Q: How does a small protein cover a surface where greasy leucines and aromatic rings lie among charged and hydrogen-bonding side chains? The target is a bacterial PadR family transcriptional regulator, and the binder is a 72-residue minibinder.

Target sequence: MRGPSTSYELKRAVNHSVGYFWPFPHAQLYSEPKRLYELGLLDLQAEKDGRRRQTYTVTDAGMTALRAWLAEPTEEPLQVRDVGELKLFFGEFAESKDILNLAREQIEQHQERISTYEEMQARFGQREDVAARMVPLGLGLAIEHAALRFWQDLEKERS

Starting binder: QSESVFYEDFDYDDPDEDEWEEKMAEFAKKKEKQDSEYYEEANRRGPLASGGAAGVLALLAQANAGLPIAFQ

Folding the sequences together gives this model.
């Protein structure tokens, strides 16, 4: 278990945690801690090697802000930007073989994501220490299964 | 989109820590003038106005609490 983290450690950790549904640009993982430090929500400490390693800790004000954010209503609607869906909308300009190929590509992609999510669920689904982090996985699986069914039906219809 | 300015010219195939820090610092310095007005407006709306900012704070809170971060 680790204490304070550097921006680099944060960048590494995202790939193995929240990143399965919320990708972060690397520059954001570098820049946001500095902004939050300037606002008093983080403290910054230098390690014994000084300027090469700057570790962040969350202040009491930072925890207060985080809890307030968690408590406020989420007014932003779910937003989905799906290139496959966009191509279907403009399908009148597509050849039939290209739409069929699109459906087959989407089937493979959704099957792969389902496999990944099922592996995560099998490995971590019974661990109490990460239970809260696994809750969004259920939503991810539900969305992936619905999308897979749609593309399988489309492929069948167009084949 | 404001987040698109973060995707510039860097190989993210797992560089070592020093290389990554150097490239990010160079990127941030090059964009400092361009980004300052954006961050002033974002700060005016609230420190956690974006899910990205809140997510960074939450991940660091997990690490500070000694909670496991990785799924592996």
């Amino acid at each position: 278990m680790r204490g304070p983290s550097t921006s680099y450690e944060l960048k590494r950790a995202v790939n193995h945690s929240v990143g399965y549904f919320w990708p972060f640009p690397h520059a954001q993982l570098y820049s946001e801690p500095k902004r939050l430090y300037e606002l008093g929500l983080l403290d910054l400490q230098a390690e014994k090697d000084g300027r090469r390693r700057q570790t962040y800790t969350v202040t009491d004000a930072g925890m207060t802000a985080l809890r307030a954010w968690l408590a406020e209503p989420t007014e932003e609607p779910l937003q989905v930007r799906d290139v496959g869906e966009l191509k279907l909308f403009f399908g009148e300009f597509a050849e039939s073989k290209d739409i069929l190929n699109l459906a087959r590509e989407q089937i493979e992609q959704h099957q792969e994501r389902i496999s990944t999510y099922e592996e995560m669920q099998a490995r971590f689904g019974q661990r109490e220490d990460v239970a809260a982090r696994m809750v969004p996985l259920g939503l991810g699986l539900a969305i992936e299964h619905a999308a897979l069914r749609f593309w399988q039906d489309l492929e069948k219809e167009r084949s | 989109q404001s987040e698109s300015v973060f995707y510039e010219d860097f190989d993210y195939d797992d560089p070592d820590e020093d290389e990554w820090e150097e490239k990010m610092a160079e990127f941030a310095k090059k964009k400092e003038k361009q980004d300052s007005e954006y961050y002033e407006e974002a700060n005016r709306r609230g420190p956690l106005a974006s899910g990205g900012a809140a997510g960074v704070l939450a991940l660091l809170a997990q690490a500070n609490a000694g909670l496991p971060i990785a799924f592996q």

A: It has to bury the greasy groups while leaving polar ones a partner or access to water. All structures and outcomes here are computed predictions, untested by experiment. Each mutant is compared with the parent sequence, the best binder so far, and its mutations carry forward only if it improves on that parent.

Q: Which direction does binding move with A25->Y, G51->I and A53->H?

A: Downward, in the prediction. Binder A25 in helix 1 and G51 and A53 in helix 2 only graze the target, near its Y30, W22 and E32 respectively. Larger side chains may crowd these spots, but the mutant has no reliable bound structure to confirm that.

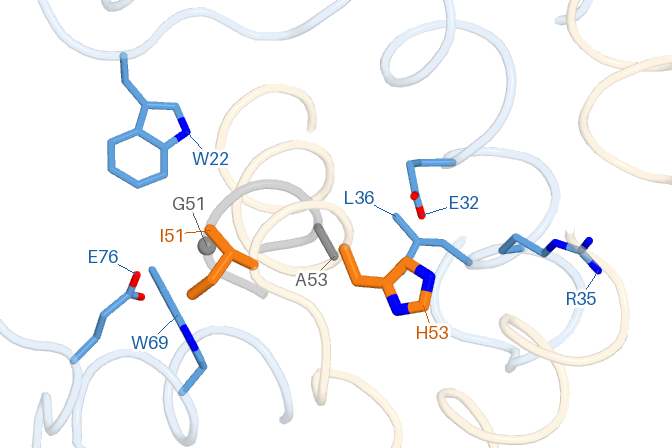
A53->H and G51->I near target W22, E32, R35 and L36, with old side chains gray, new ones orange and target residues blue. Only one of the repeated predictions is pictured each time, with dashes for its possible hydrogen bonds; the discussion ignores those that don't recur across predictions.

Q: True or false: Y7->I with V56->N strengthens binding.

A: False; predicted binding gets far weaker. Binder Y7, in a loop, rests on target P25, while V56 in helix 2 nestles against target L10, F24, E32 and P33. The mutant's placement is uncertain. A polar amide in that largely greasy pocket is a plausible cause, though either mutation could contribute.

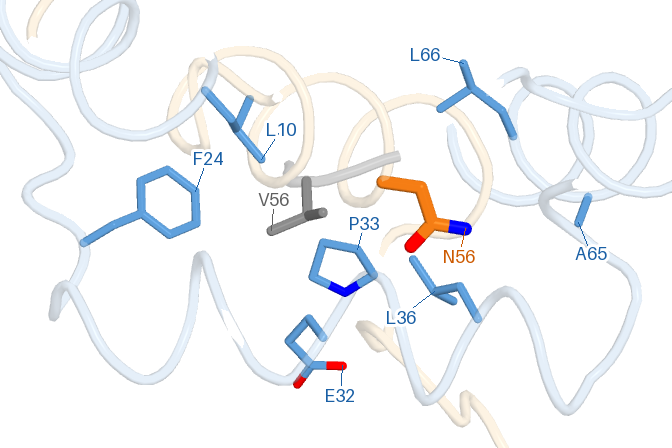
V56->N, laid onto the parent's pose, among target L10, F24, E32 and P33.

Q: What would you expect E3->H, E17->V and N64->D to do to binding, if anything?

A: Probably weaken it, the model says. Binder E3 makes little contact, but E17 hydrogen-bonds to target T6, and binder N64 to the backbone of target V58. Valine's side chain cannot hydrogen-bond and aspartate's cannot donate, so both links may suffer, although no dependable structure emerges.

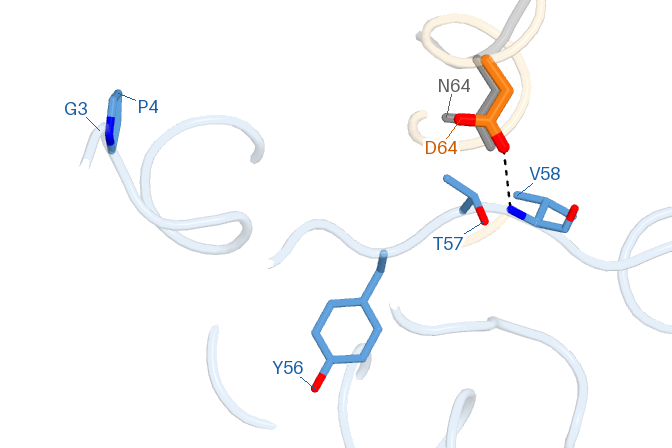
N64->D beside target Y56, T57 and V58.

Q: Suppose someone swaps in E17->R alone. Is that an upgrade?

A: No, a predicted downgrade, with no clear binding arrangement. This helix 1 glutamate touches target T6 and Y8, with target R51 and R53 nearby. Reversing its charge plausibly brings repulsion.

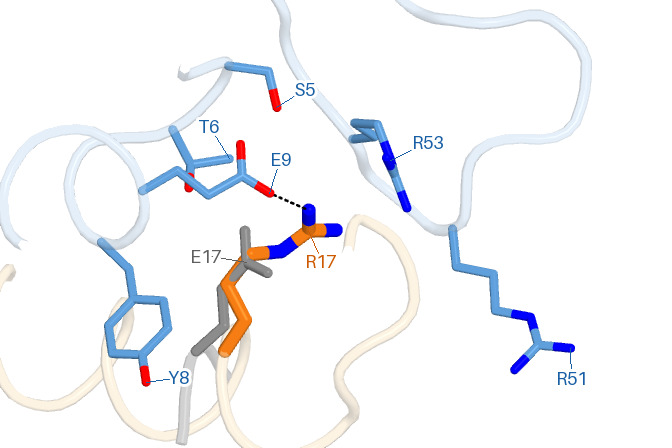
E17->R near target T6, Y8, R51 and R53.

Q: Which way does binding go with Y7->M and E17->A?

A: Downward, as modelled. Alanine cannot keep the side-chain hydrogen bond to target T6, and methionine replaces the ring lying on target P25. The mutant cannot be placed reliably, and either loss may matter.

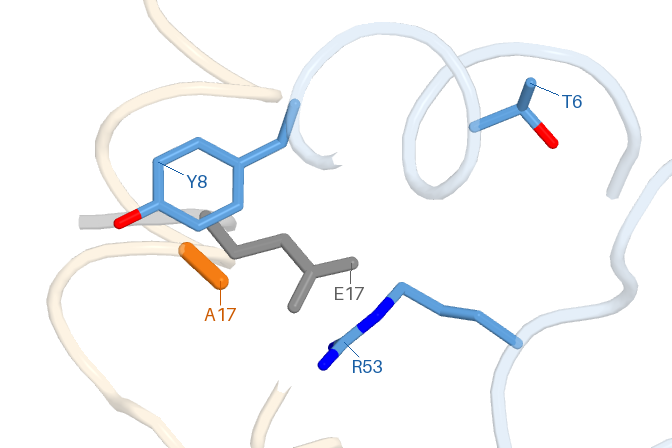
E17->A near target T6, Y8 and R53.

Q: True or false: L57->Y tightens binding.

A: False; computed binding weakens. This helix 2 leucine fits against target V58, G62 and L66. Tyrosine may be too long and rigid there, though its position is unresolved.

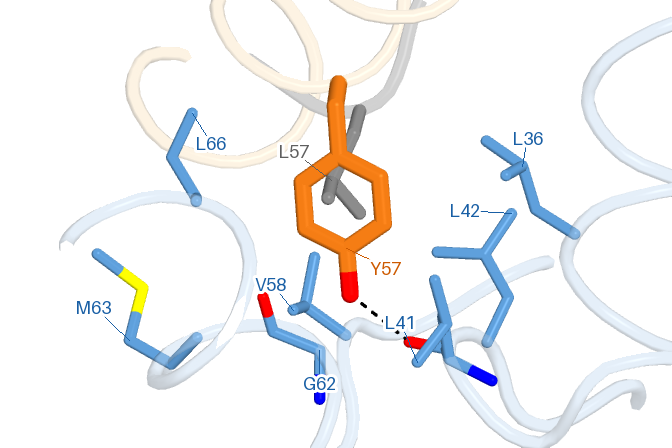
L57->Y among target L42, V58, G62 and L66.

Q: What do you expect from E17->D, W20->Y and F71->L?

A: Weaker predicted binding, without a trustworthy structure. Binder W20 in helix 1 spans target S7, Y8, K11, H26 and Y30, while binder F71 in the tail lies against target H16, Y20, M120, F124 and M134. All three mutations shrink contacting side chains, so lost reach is a reasonable guess.

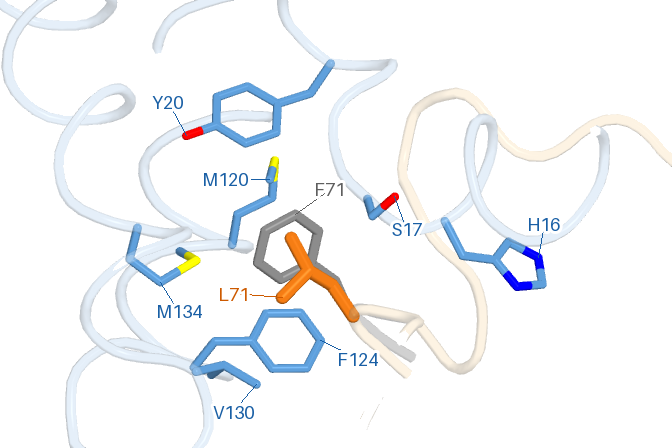
F71->L among target H16, Y20, M120, F124 and M134.

Q: Suppose Y12->D, P47->G and I69->L go in. Is binding better off?

A: No, the prediction is a downgrade. Of these binder loop residues, Y12 and I69 only brush the target, whereas P47 touches target L41 and hydrogen-bonds through its backbone to target R35. Glycine might loosen that loop, but the bound arrangement is too uncertain to say.

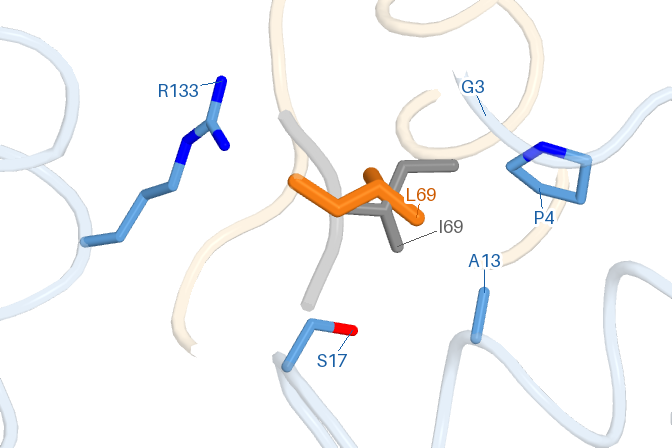
I69->L near target A13, S17 and R133.

Q: Where does binding move with W20->Y and Q62->S?

A: Nowhere; it stays about flat in the model. The tyrosine keeps the hydrogen bond to target H26 and packing with target S7, Y8 and K11, but gives up packing with target H26 and Y30. Binder S62 gains a hydrogen bond to target R133, so gains and losses may cancel.

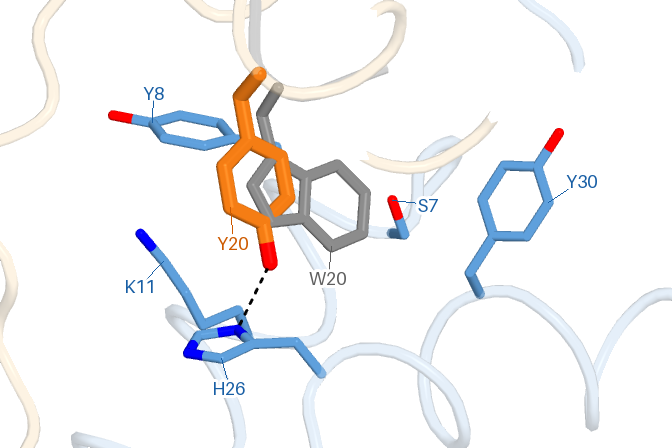
W20->Y beside target S7, Y8, K11, H26 and Y30.

Q: True or false: G51->P strengthens binding.

A: True, predicted binding improves, and this becomes the parent sequence. Glycine hardly reaches target W22, whereas proline sits against it. Proline may also steady the beginning of helix 2. Contacts shift elsewhere too, including a new hydrogen bond from binder E3 to target Q28.

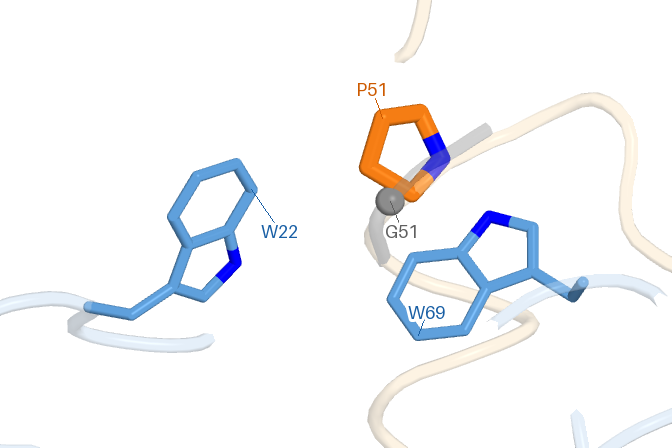
G51->P beside target W22 and W69.

Q: What should A63->L do to binding, if anything?

A: Probably weaken it greatly, by the prediction. Binder A63 in helix 2 skims target R2, G3 and S5. Leucine may lack room in this parent, but no reliable structure explains the drop.

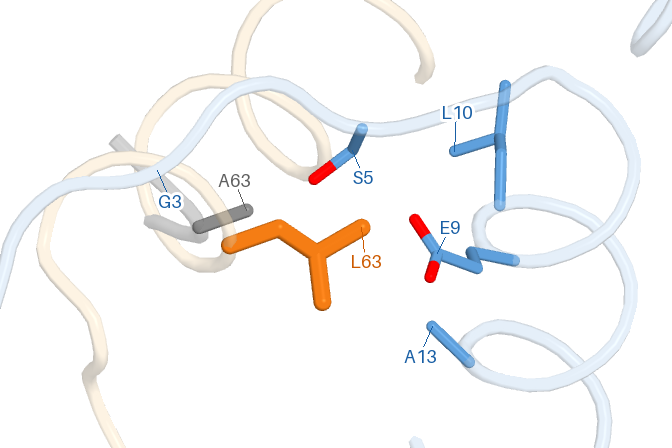
A63->L near target G3, S5, E9 and A13.

Q: Suppose someone combines D35->I, G52->N and A63->L. Is that an upgrade?

A: Yes, a large predicted upgrade, and all three enter the parent sequence. Where glycine made scant contact, binder N52 hydrogen-bonds to target W22 and Q28 and rests on target F24. Binder L63 now meets target E9 and A13, while binder position 35 has no steady contact before or after. Since A63->L alone does badly, its effect evidently depends on its companions. The asparagine is an appealing explanation, but no mutant isolates it.

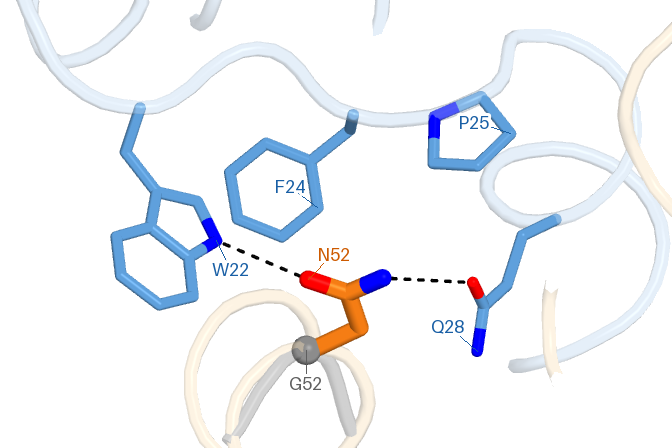
G52->N among target W22, F24, P25 and Q28.

Q: Which direction does binding take with P51->L and A70->S?

A: Neither; computed binding is essentially level, so the parent sequence stays. Leucine keeps the contact with target W22 and adds target W69, while serine in the tail loses alanine's packing against target V130 and R133. These may offset each other.

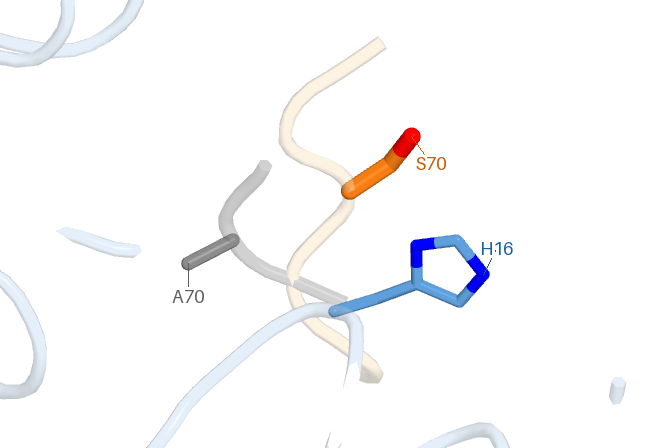
A70->S near target H16, with the old binder laid onto the new pose.

Q: True or false: V56->I improves binding.

A: False; modelled binding is far weaker. Isoleucine retains target F24, E32 and P33 and also reaches target Q28 and L29. Those added contacts may reflect crowding, suggesting a pocket too snug for even one more carbon.

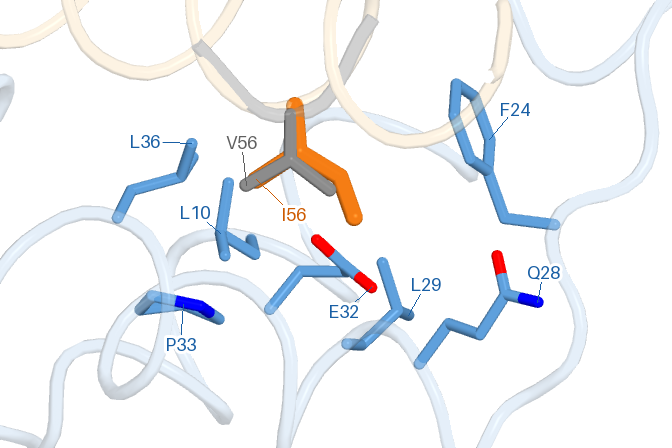
V56->I among target F24, Q28, L29, E32 and P33.

Q: What effect would you expect from P15->L with F27->Y?

A: Stronger predicted binding, and both join the parent sequence. Binder position 15, in a loop, loses its backbone hydrogen bond to target Y8 and its contact with target K11. Binder Y27 lies on target A27 as phenylalanine did. Neither explains the gain directly, but the loop may settle differently, since binder D13 now hydrogen-bonds to target N15 and H26.

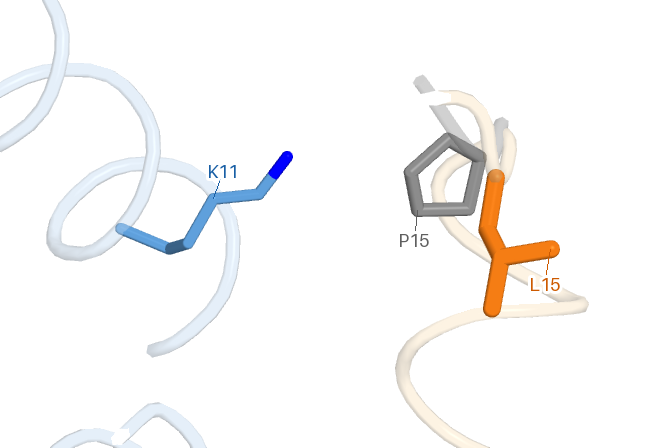
P15->L near target K11.

Q: Suppose the mutations are N64->I, P68->Y and I69->Y. Is that a step up?

A: No, a step down in the prediction. Binder N64 hydrogen-bonds to the backbone of target G3, Y56 and V58, whereas isoleucine keeps only the packing with target T57. The tail mutations also give up contacts with target H16, S17, D129 and R133, so the blame may be shared.

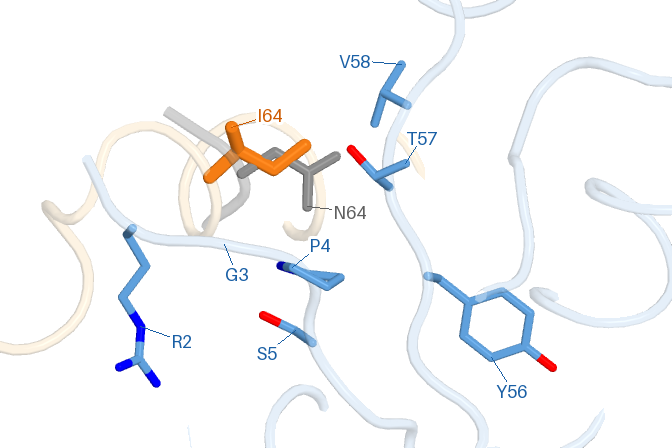
N64->I beside target G3, Y56, T57 and V58.

Q: Which way does A28->S move binding?

A: Nowhere much, as computed. Both side chains sit against target Y30 from helix 1, so either small residue seems acceptable.

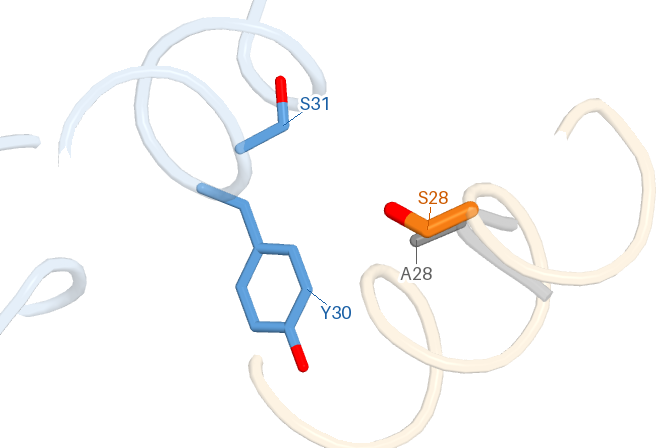
A28->S beside target Y30 and S31.

Q: True or false: Y12->E with N64->F strengthens binding.

A: False; predicted binding weakens. Binder E12 gains a hydrogen bond to target H26, but binder D13 loses its bonds. Phenylalanine, like isoleucine, touches target T57 without bonding to the surrounding backbone. That points to a need for asparagine, though neither mutant changes it alone.

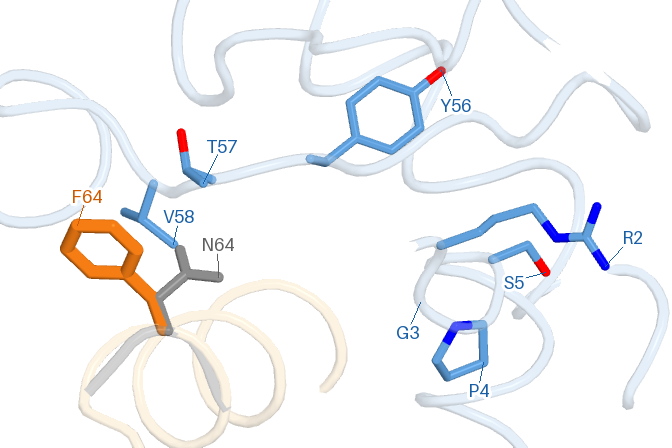
N64->F beside target G3, Y56, T57 and V58.

Q: Which design is best overall?

A: The one carrying P15->L, F27->Y, D35->I, G51->P, G52->N and A63->L. It is predicted to bind far better than the start, with a confidently modelled interface.

Its sequence: QSESVFYEDFDYDDLDEDEWEEKMAEYAKKKEKQISEYYEEANRRGPLASPNAAGVLALLAQLNAGLPIAFQ

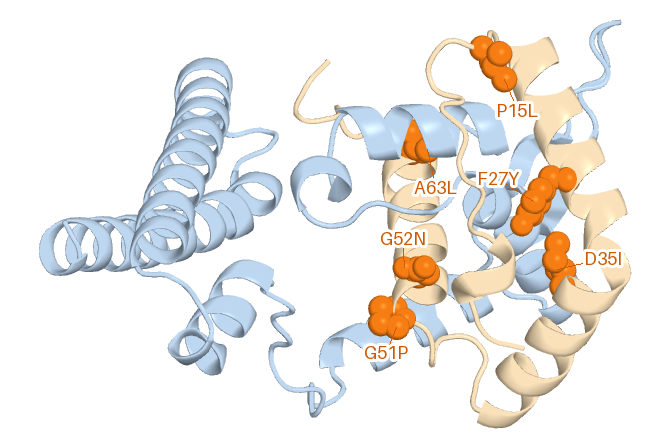
The whole final complex, with the target pale blue, the binder pale orange and side chains that differ from the start as orange spheres.

Q: What does this target want from a binder?

A: The predictions favor a closely fitted aliphatic face on helix 2, with binder V56, L57, L59 and L60 covering target L10, F24, P33, L42 and L66. Amides flank that face: binder N52 bonds to target W22 and Q28, and binder N64 to the target's backbone. Proline suits binder position 51, and leucine may also serve.

Farther out, they favor aromatic rings at binder positions 20 and 71, glutamate at 17 facing target R51 and R53, and aspartate at 13 reaching target N15 and H26. They disfavor extra bulk at binder positions 56 and 57, arginine at 17, and leucine at 63 without its companion mutations. Less certainly, they argue against making position 56 polar or removing the amide at 64.